# A nanobody against bacterial 3-dehydroquinate dehydratase

Bacterial 3-dehydroquinate dehydratase is an enzyme of the shikimate pathway, which leads to the aromatic amino acids. The site studied here was a helical face mixing glutamates, an arginine and hydrophobic side chains, flanked by a loop and a second helix. All structures and binding effects were computed rather than measured.

Target sequence: MKILLLNGVNMNMLGRRDPALYGTLTLVELEEIVSERAALIGATVVAEQSNCEGKLVDILQQTDADAVVFNAGAYSHYSYALRDCIECIAVPVVEVHMTDIYKRKEFRHTDVLADVCRARFYGNGINSYIEAVDFAVREWGKNE

Starting nanobody: EVQLVESGGGLVQAGGSLRLSCVASGITYKLFSMAWYRQPPGNERDWVATILRSGIKYADSVKGRFTVSRDNAKNTLYLQMNSLEPEDTATYYCWDYVSGIWGQGTLVTVSS

This is the structural model for those sequences.
């Protein structure tokens, strides 16, 4: 089983932010840990990141992965382009947020991707990614 | 199954040293993607250090004082803590990112 680990806007800045809020991992380190978890449960991870909304759309449309684990960053709050893209493609998408968006400012409480994604995991830092990978392998890992 | 057991905590005077151990079972071939955290009394857990295949990272507050090491033959992760300060007082936990398992913790008390 192949999983696309997709990280959106500003996720390349992970590790340069307040460690009390976002922890200490860089994006490459996060990708390493998530890939090791996936391998343990029978999946391979291909990782991509972009700050560009249109590039994220292109990546989603062109992927040959069996499932996507997607943290869109701030795009999750307002990108109807990504929403419509996820709705159009056959590949199931599992949404991730590192933080609990409902404990943050009001404008972050809207999530326009949630109802087109198959599940959403948030508020647990890297564990939100681990939960998303576990979910994807459980739901689609049989290839039947 | 993964199981993590910390030990080596205790009472130490400021300026002293301790070595904490985290004995891992169920991950005999994987002492990567692990971390040390600490929880000061009445506070949230704080990150201390992480060991990855790509390297070892430390919180700014412990750099130069704390060192992470591994003994793969004993399936043990170590935290060597030197030049201890009262603000290092906490329950110290090891954490395995891959399995999502915490150890039970070991208490370190640094007296002034």
């Amino acid at each position: 089983m192949k999983i696309l680990l997709l990280n959106g806007v500003n996720m390349n800045m992970l590790g340069r932010r307040d460690p009390a809020l976002y922890g200490t991992l860089t994006l490459v380190e996060l990708e390493e840990i998530v890939s090791e978890r996936a391998a343990l449960i029978g999946a391979t991870v291909v990782a991509e990141q972009s700050n560009c909304e249109g590039k994220l759309v292109d990546i989603l449309q062109q992927t040959d992965a069996d499932a996507v684990v997607f943290n869109a960053g701030a795009y999750s709050h307002y990108s109807y382009a990504l929403r419509d893209c996820i709705e159009c493609i056959a590949v199931p998408v599992v949404e991730v947020h590192m933080t609990d968006i409902y404990k943050r400012k009001e404008f972050r409480h809207t999530d326009v991707l949630a109802d087109v994604c198959r599940a959403r995991f948030y508020g647990n830092g890297i564990n939100s990614y681990i939960e998303a990978v576990d979910f994807a392998v459980r739901e689609w890992g049989k290839n039947e | 199954e993964v199981q993590l057991v910390e030990s080596g905590g205790g009472l130490v005077q400021a300026g002293g040293s301790l070595r904490l151990s985290c004995v891992a079972s169920g991950i005999t071939y994987k002492l990567f993607s692990m971390a040390w955290y600490r929880q000061p009394p009445g506070n949230e857990r704080d990150w201390v250090a992480t060991i990855l295949r790509s390297g070892i990272k430390y919180a700014d507050s412990v750099k130069g004082r704390f060192t992470v090491s591994r003994d793969n033959a004993k399936n043990t992760l170590y935290l060597q803590m030197n030049s201890l300060e009262p603000e290092d007082t906490a329950t110290y936990y090891c954490w395995d990112y891959v399995s999502g398992i915490w150890g039970q913790g070991t208490l370190v008390t640094v007296s002034s």

Numbering is sequential along each chain, with no antibody scheme applied. Each variant was made from, and compared with, the best design so far, called the current lead.

## The edge of CDR3

The first swap, G100P, replaced a CDR3 glycine that had no lasting contact with the target. With it, the predicted hold tightened greatly, and the variant became the current lead. The proline only grazed target N127 and I130, but the backbone of binder S99 gained a hydrogen bond to target R37. Proline restricts backbone motion, so it may have steadied the loop in a useful shape.

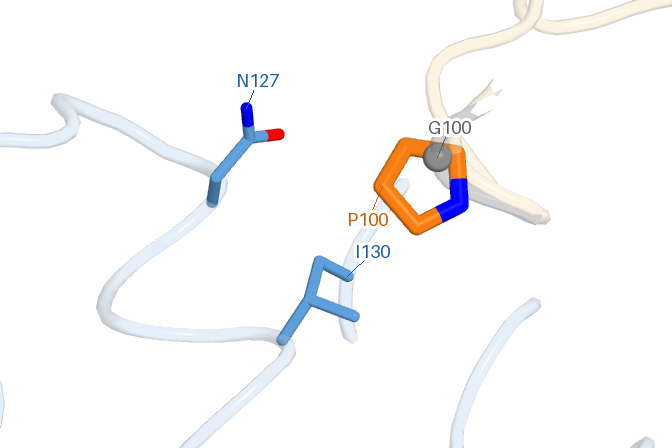
G100P, with the old residue in gray, the new one in orange, and target N127 and I130 in blue. Only one of the repeated predictions is pictured each time, with dashes for its possible hydrogen bonds; the text follows the consensus of the predictions, so the two can differ.

## CDR2 and CDR3 along the helices

K57F replaced a CDR2 lysine that lay against target E29, formed a salt bridge with it, and hydrogen-bonded to the backbone of target T24. The prediction made this swap a heavy loser. The variant could not be placed reliably on the target, so its contacts were unknown. A phenyl ring can supply neither of lysine's polar interactions, which probably explained the loss.

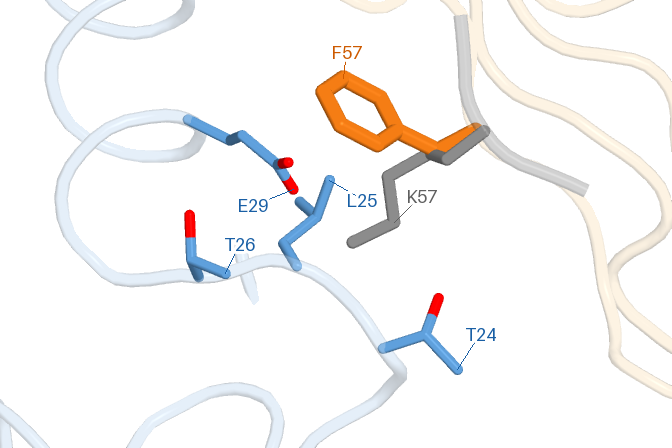
K57F, shown with target T24, L25, T26 and E29.

L52F enlarged a CDR2 leucine that rested on target E29, E32 and I33. In the model, this variant seemed to bind less strongly than the current lead. The ring kept those partners and added target L25, but binder W47 left target T24, and binder S54 lost its hydrogen bond to target E32. The extra bulk may have pushed these residues out of position.

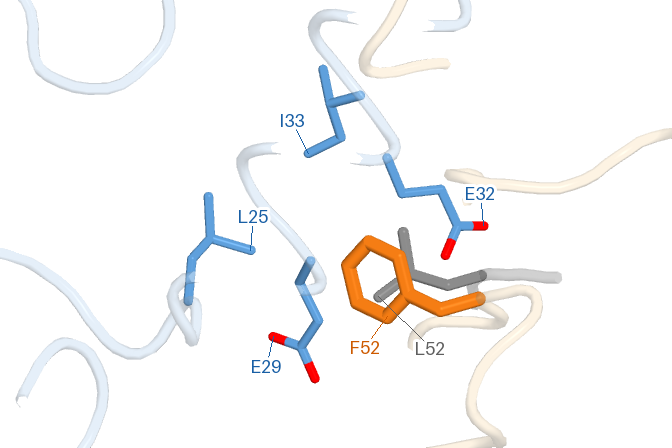
L52F among target L25, E29, E32 and I33.

P100N exchanged the CDR3 proline that brushed target N127 and I130. Versus the current lead, it was predicted to bind worse. Asparagine lay against N127 and hydrogen-bonded to it, yet the bond from binder S99 to target R37 disappeared, as did the packing of binder K57 against target E29. That S99 bond was absent with both glycine and asparagine, suggesting that loop shape mattered more here than direct contact.

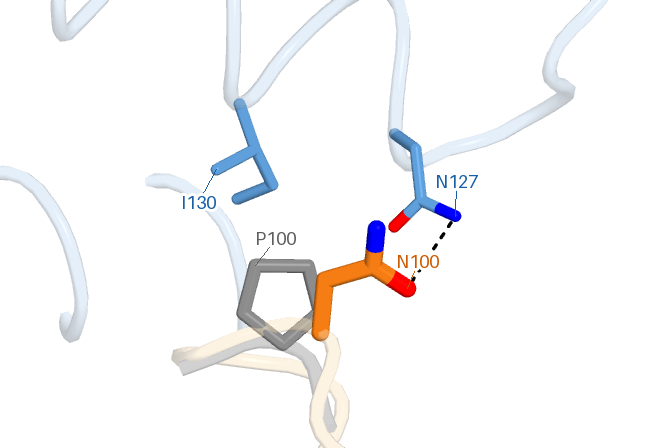
P100N beside target N127 and I130.

L52Y put tyrosine where the CDR2 leucine met target E29, E32 and I33. The computed change in binding was a large decrease. Tyrosine retained these contacts and hydrogen-bonded to E29, but binder W47 again lost target T24, and binder S54 its bond to E32. Both aromatic swaps thus caused the same disruption, probably through crowding, although the contacts did not explain why tyrosine cost more.

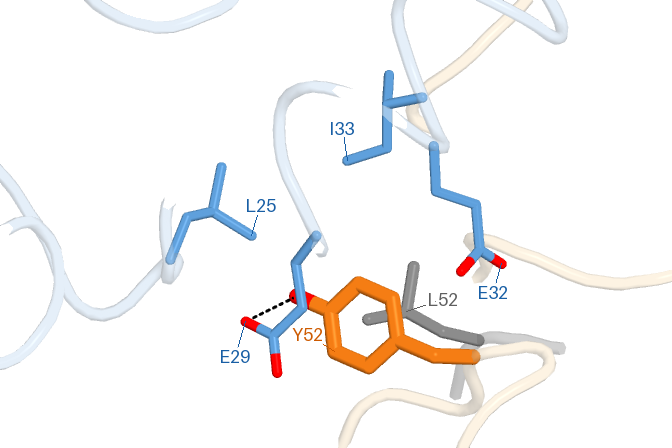
L52Y among target L25, E29, E32 and I33.

## CDR1 and CDR2 at the acidic ridge

T28A+S33T+L52I+S54A altered both loops at once. In CDR1, T28 had skimmed target L40 and S33 had hydrogen-bonded to target E36. In CDR2, L52 had covered target E29, E32 and I33, and S54 had bonded to E32. Together the swaps left the modelled hold far looser than the current lead's.

Binder T33 kept the E36 bond and touched I33, but I52 reached only E29, A54 scarcely met E32, and A28 had no steady partner. Binder F32 gained contact with target E36, while binder K57 and Y97 lost their packing against target E29 and I126, respectively. Poorer packing and the missing hydroxyl at position 54 were plausible causes, but no single swap could be blamed.

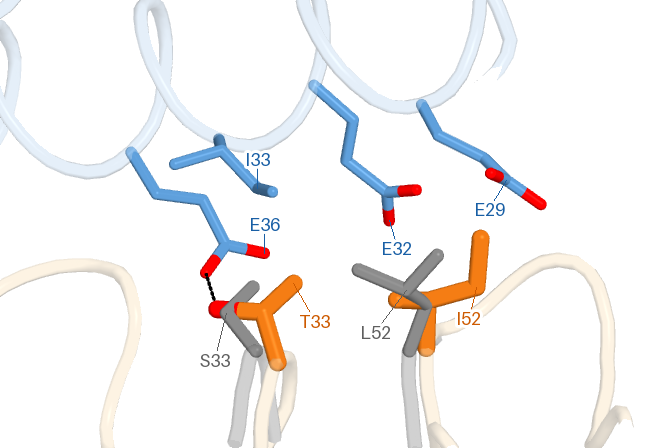
L52I and S33T, shown with target E29, E32, I33 and E36.

S33A removed the CDR1 hydroxyl that bonded to target E36. With this swap, the predicted hold loosened. Alanine sat against target I33 but did not bond to E36, and binder Y97 lost touch with target I126. A small nonpolar contact apparently could not replace a hydrogen bond to a carboxylate.

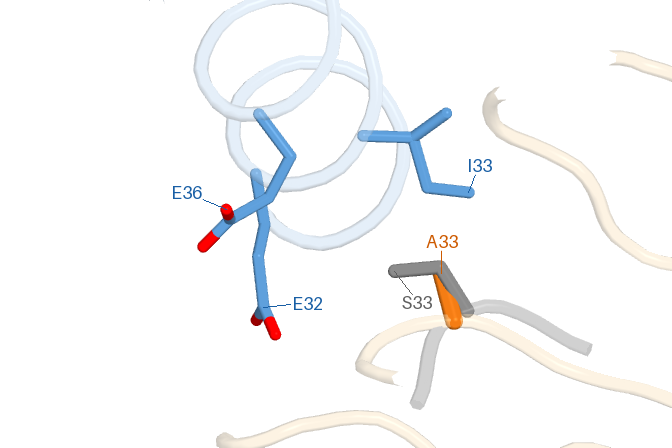
S33A near target E32, I33 and E36.

S54E placed an acid where the CDR2 serine hydrogen-bonded to target E32. It counted as a loser for predicted binding. The nanobody adopted a different pose, in which E54 contacted target R118 and W140 and formed a salt bridge with R118. Repulsion from the target's glutamates may have disfavored the original arrangement.

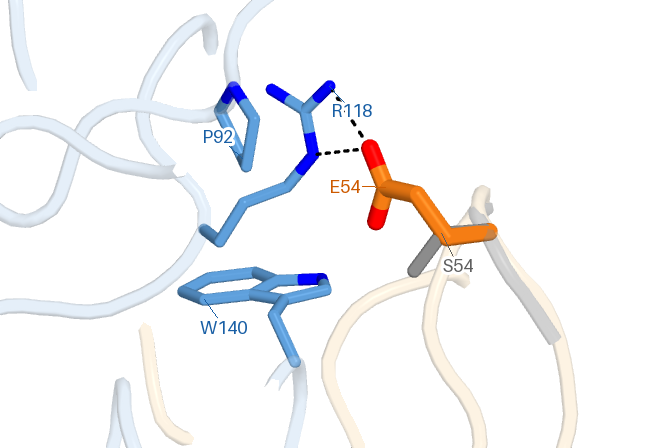
S54E with target P92, R118 and W140, the old binder being laid onto the new pose.

S54Y traded the same serine, the partner of target E32, for a large aromatic residue. This variant appeared, by prediction, to bind less strongly than the current lead. Tyrosine found no stable contact, and binder L52 and R53 lost their packing and backbone bond to E32, respectively, although binder F32 gained target E36. The position seemed to suit a small hydrogen-bond donor.

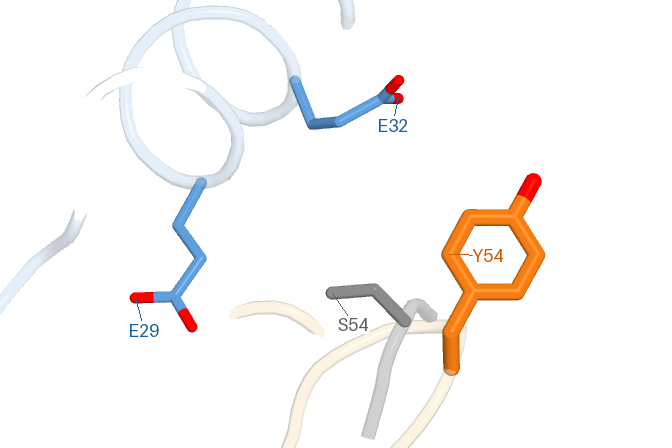
S54Y beside target E29 and E32.

K57D reversed the charge of the lysine that engaged target E29 and the backbone of target T24. Against the current lead, it was computed to bind far worse. Aspartate made neither interaction and set a negative charge close to E29. Binder L52 also lost target E32, and binder Y97 lost target I126. Since uncharged phenylalanine had also fared badly, losing lysine's bonds probably mattered in addition to any repulsion.

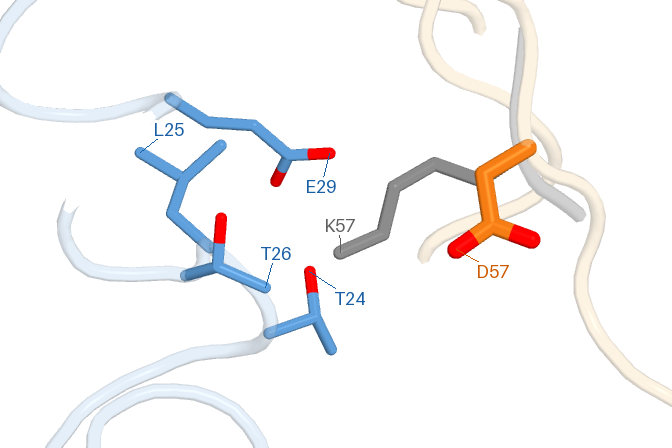
K57D, shown with target T24, L25, T26 and E29.

## The hydrophobic patch and the rim of the site

Y97N shortened a CDR3 tyrosine that lay across target L25, I33 and I126. Predicted binding showed a large decrease. Asparagine touched only I33, and was presumably too small and polar to cover this hydrophobic patch.

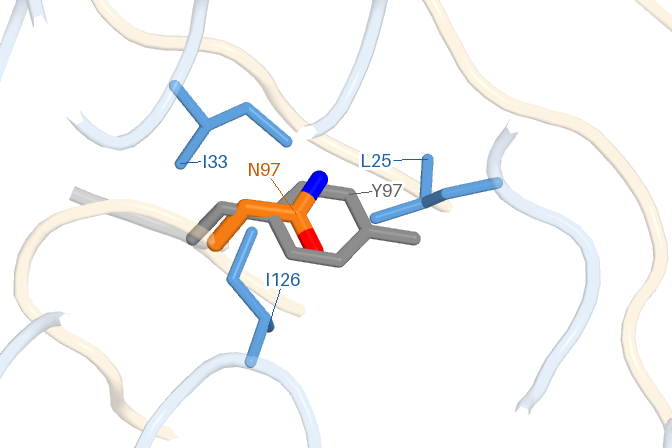
Y97N with target L25, I33 and I126.

S99R changed the CDR3 serine whose backbone bonded to target R37. It left the predicted hold tighter, and the variant, which also carried G100P, became the current lead. Arginine kept the backbone bond without adding a contact of its own. Elsewhere, binder F32 met target E36, binder S33 met target I33, and the backbone of binder S54 bonded to target E32, while binder L52 and Y97 lost target E32 and I126, respectively. A subtle resettling, or long-range attraction to the acidic face, might have accounted for the gain.

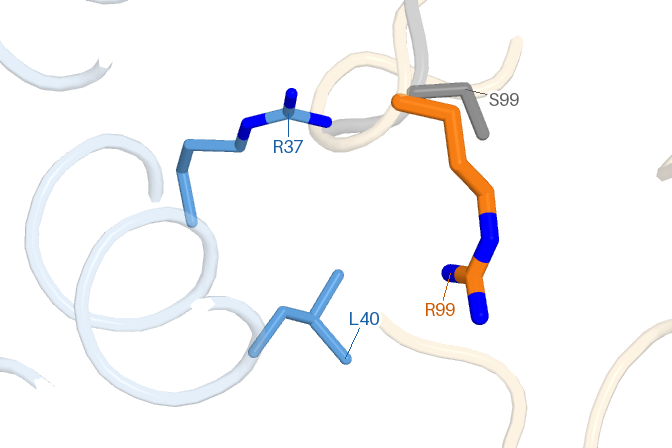
S99R near target R37 and L40.

T28D+F32L+R53K+I56T combined swaps in CDR1 and CDR2. In the current lead, binder F32 rested on target E36 and L40, the backbone of binder R53 bonded to target E32, and binder T28 and I56 had no steady target partners. With these swaps, the modelled hold tightened, and all were carried forward. Binder L32 and K53 preserved the old contacts, D28 and T56 remained unengaged, and R99 now reached target L40. That added packing may have helped, but the contacts explained little, and no swap could be credited alone.

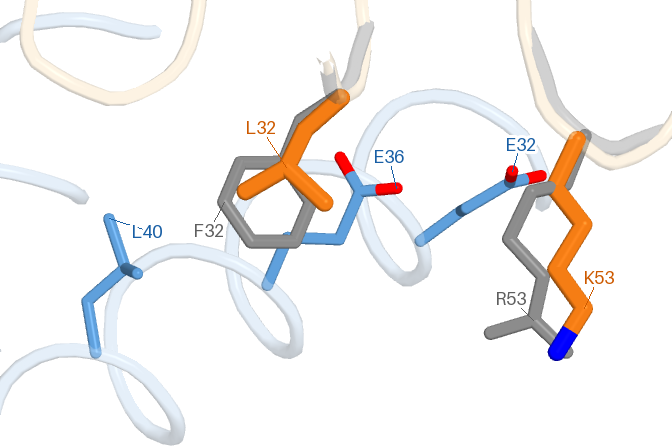
F32L and R53K, shown with target E32, E36 and L40.

Y97K introduced a charge where the CDR3 tyrosine now touched target L25 and I33. The calculation marked it a loser by a wide margin. Lysine kept only I33, while binder W47 and V98 lost target T24 and L40, respectively. Like asparagine, it probably lacked the broad nonpolar face needed to span the patch.

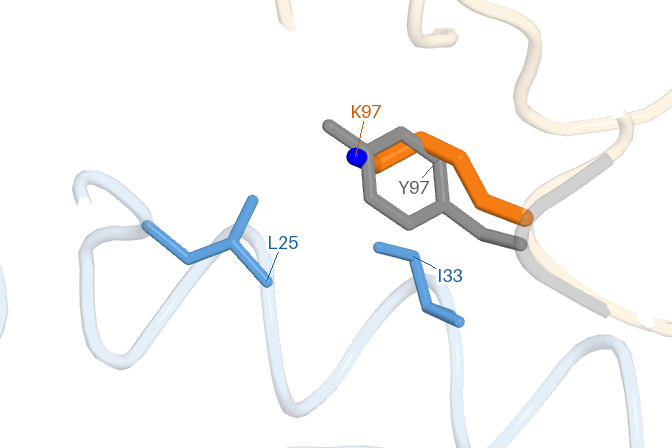
Y97K beside target L25 and I33.

Y97F removed only the hydroxyl from the tyrosine resting on target L25 and I33. In the prediction, this variant seemed to bind about as strongly as the current lead, which was retained. Phenylalanine kept both contacts, suggesting that the ring did the work and the hydroxyl was dispensable.

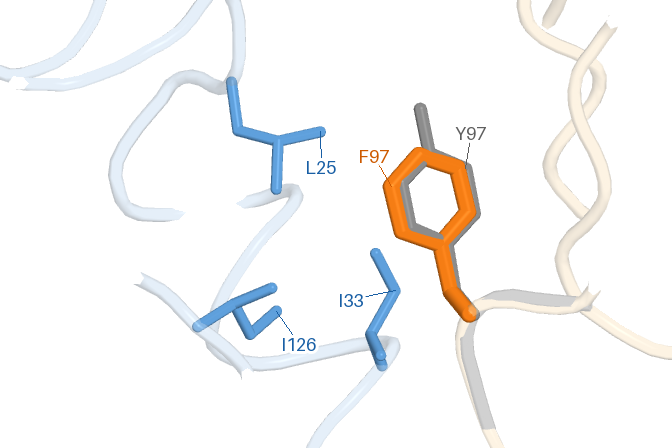
Y97F with target L25, I33 and I126.

## The whole interface

The best design was T28D+F32L+R53K+I56T+S99R+G100P. It was predicted to bind far better than the starting nanobody, and its interface was modelled with confidence.

Final sequence: EVQLVESGGGLVQAGGSLRLSCVASGIDYKLLSMAWYRQPPGNERDWVATILKSGTKYADSVKGRFTVSRDNAKNTLYLQMNSLEPEDTATYYCWDYVRPIWGQGTLVTVSS

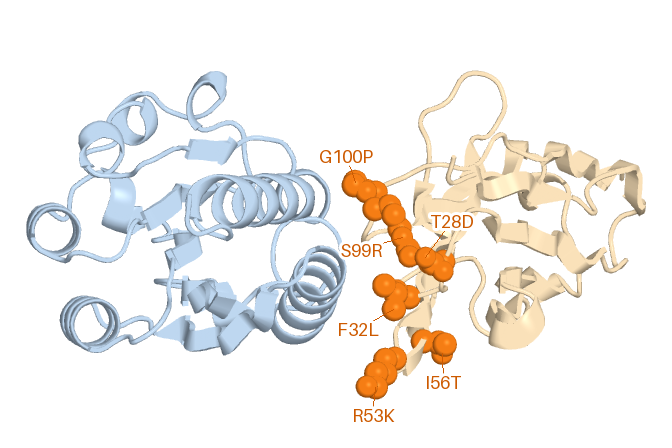
The final complex, with the target in pale blue, the binder in pale orange, and side chains that differ from the start as orange spheres.

Along the target's acidic ridge, the predictions favored lysine at binder position 57, facing target E29 and the T24 backbone, and small hydroxyl-bearing serines at 54 and 33, facing target E32 and E36. For packing, they favored leucine at binder position 52 and an aromatic ring, tyrosine or phenylalanine, at 97 over target L25 and I33. Binder L32, V98 and R99 gathered around target L40, and framework W47 rested on target T24. Arginine was preferred at 99 and proline at 100, the latter probably for shaping the CDR3 backbone toward target R37.

The predictions disfavored aromatic bulk at binder positions 52, 54 and 57, acids at 54 and 57, loss of the hydroxyl at 33, and polar or charged replacements for the ring at 97. New contacts at 52, 54 or 100 brought no predicted advantage when they came at the cost of an established hydrogen bond.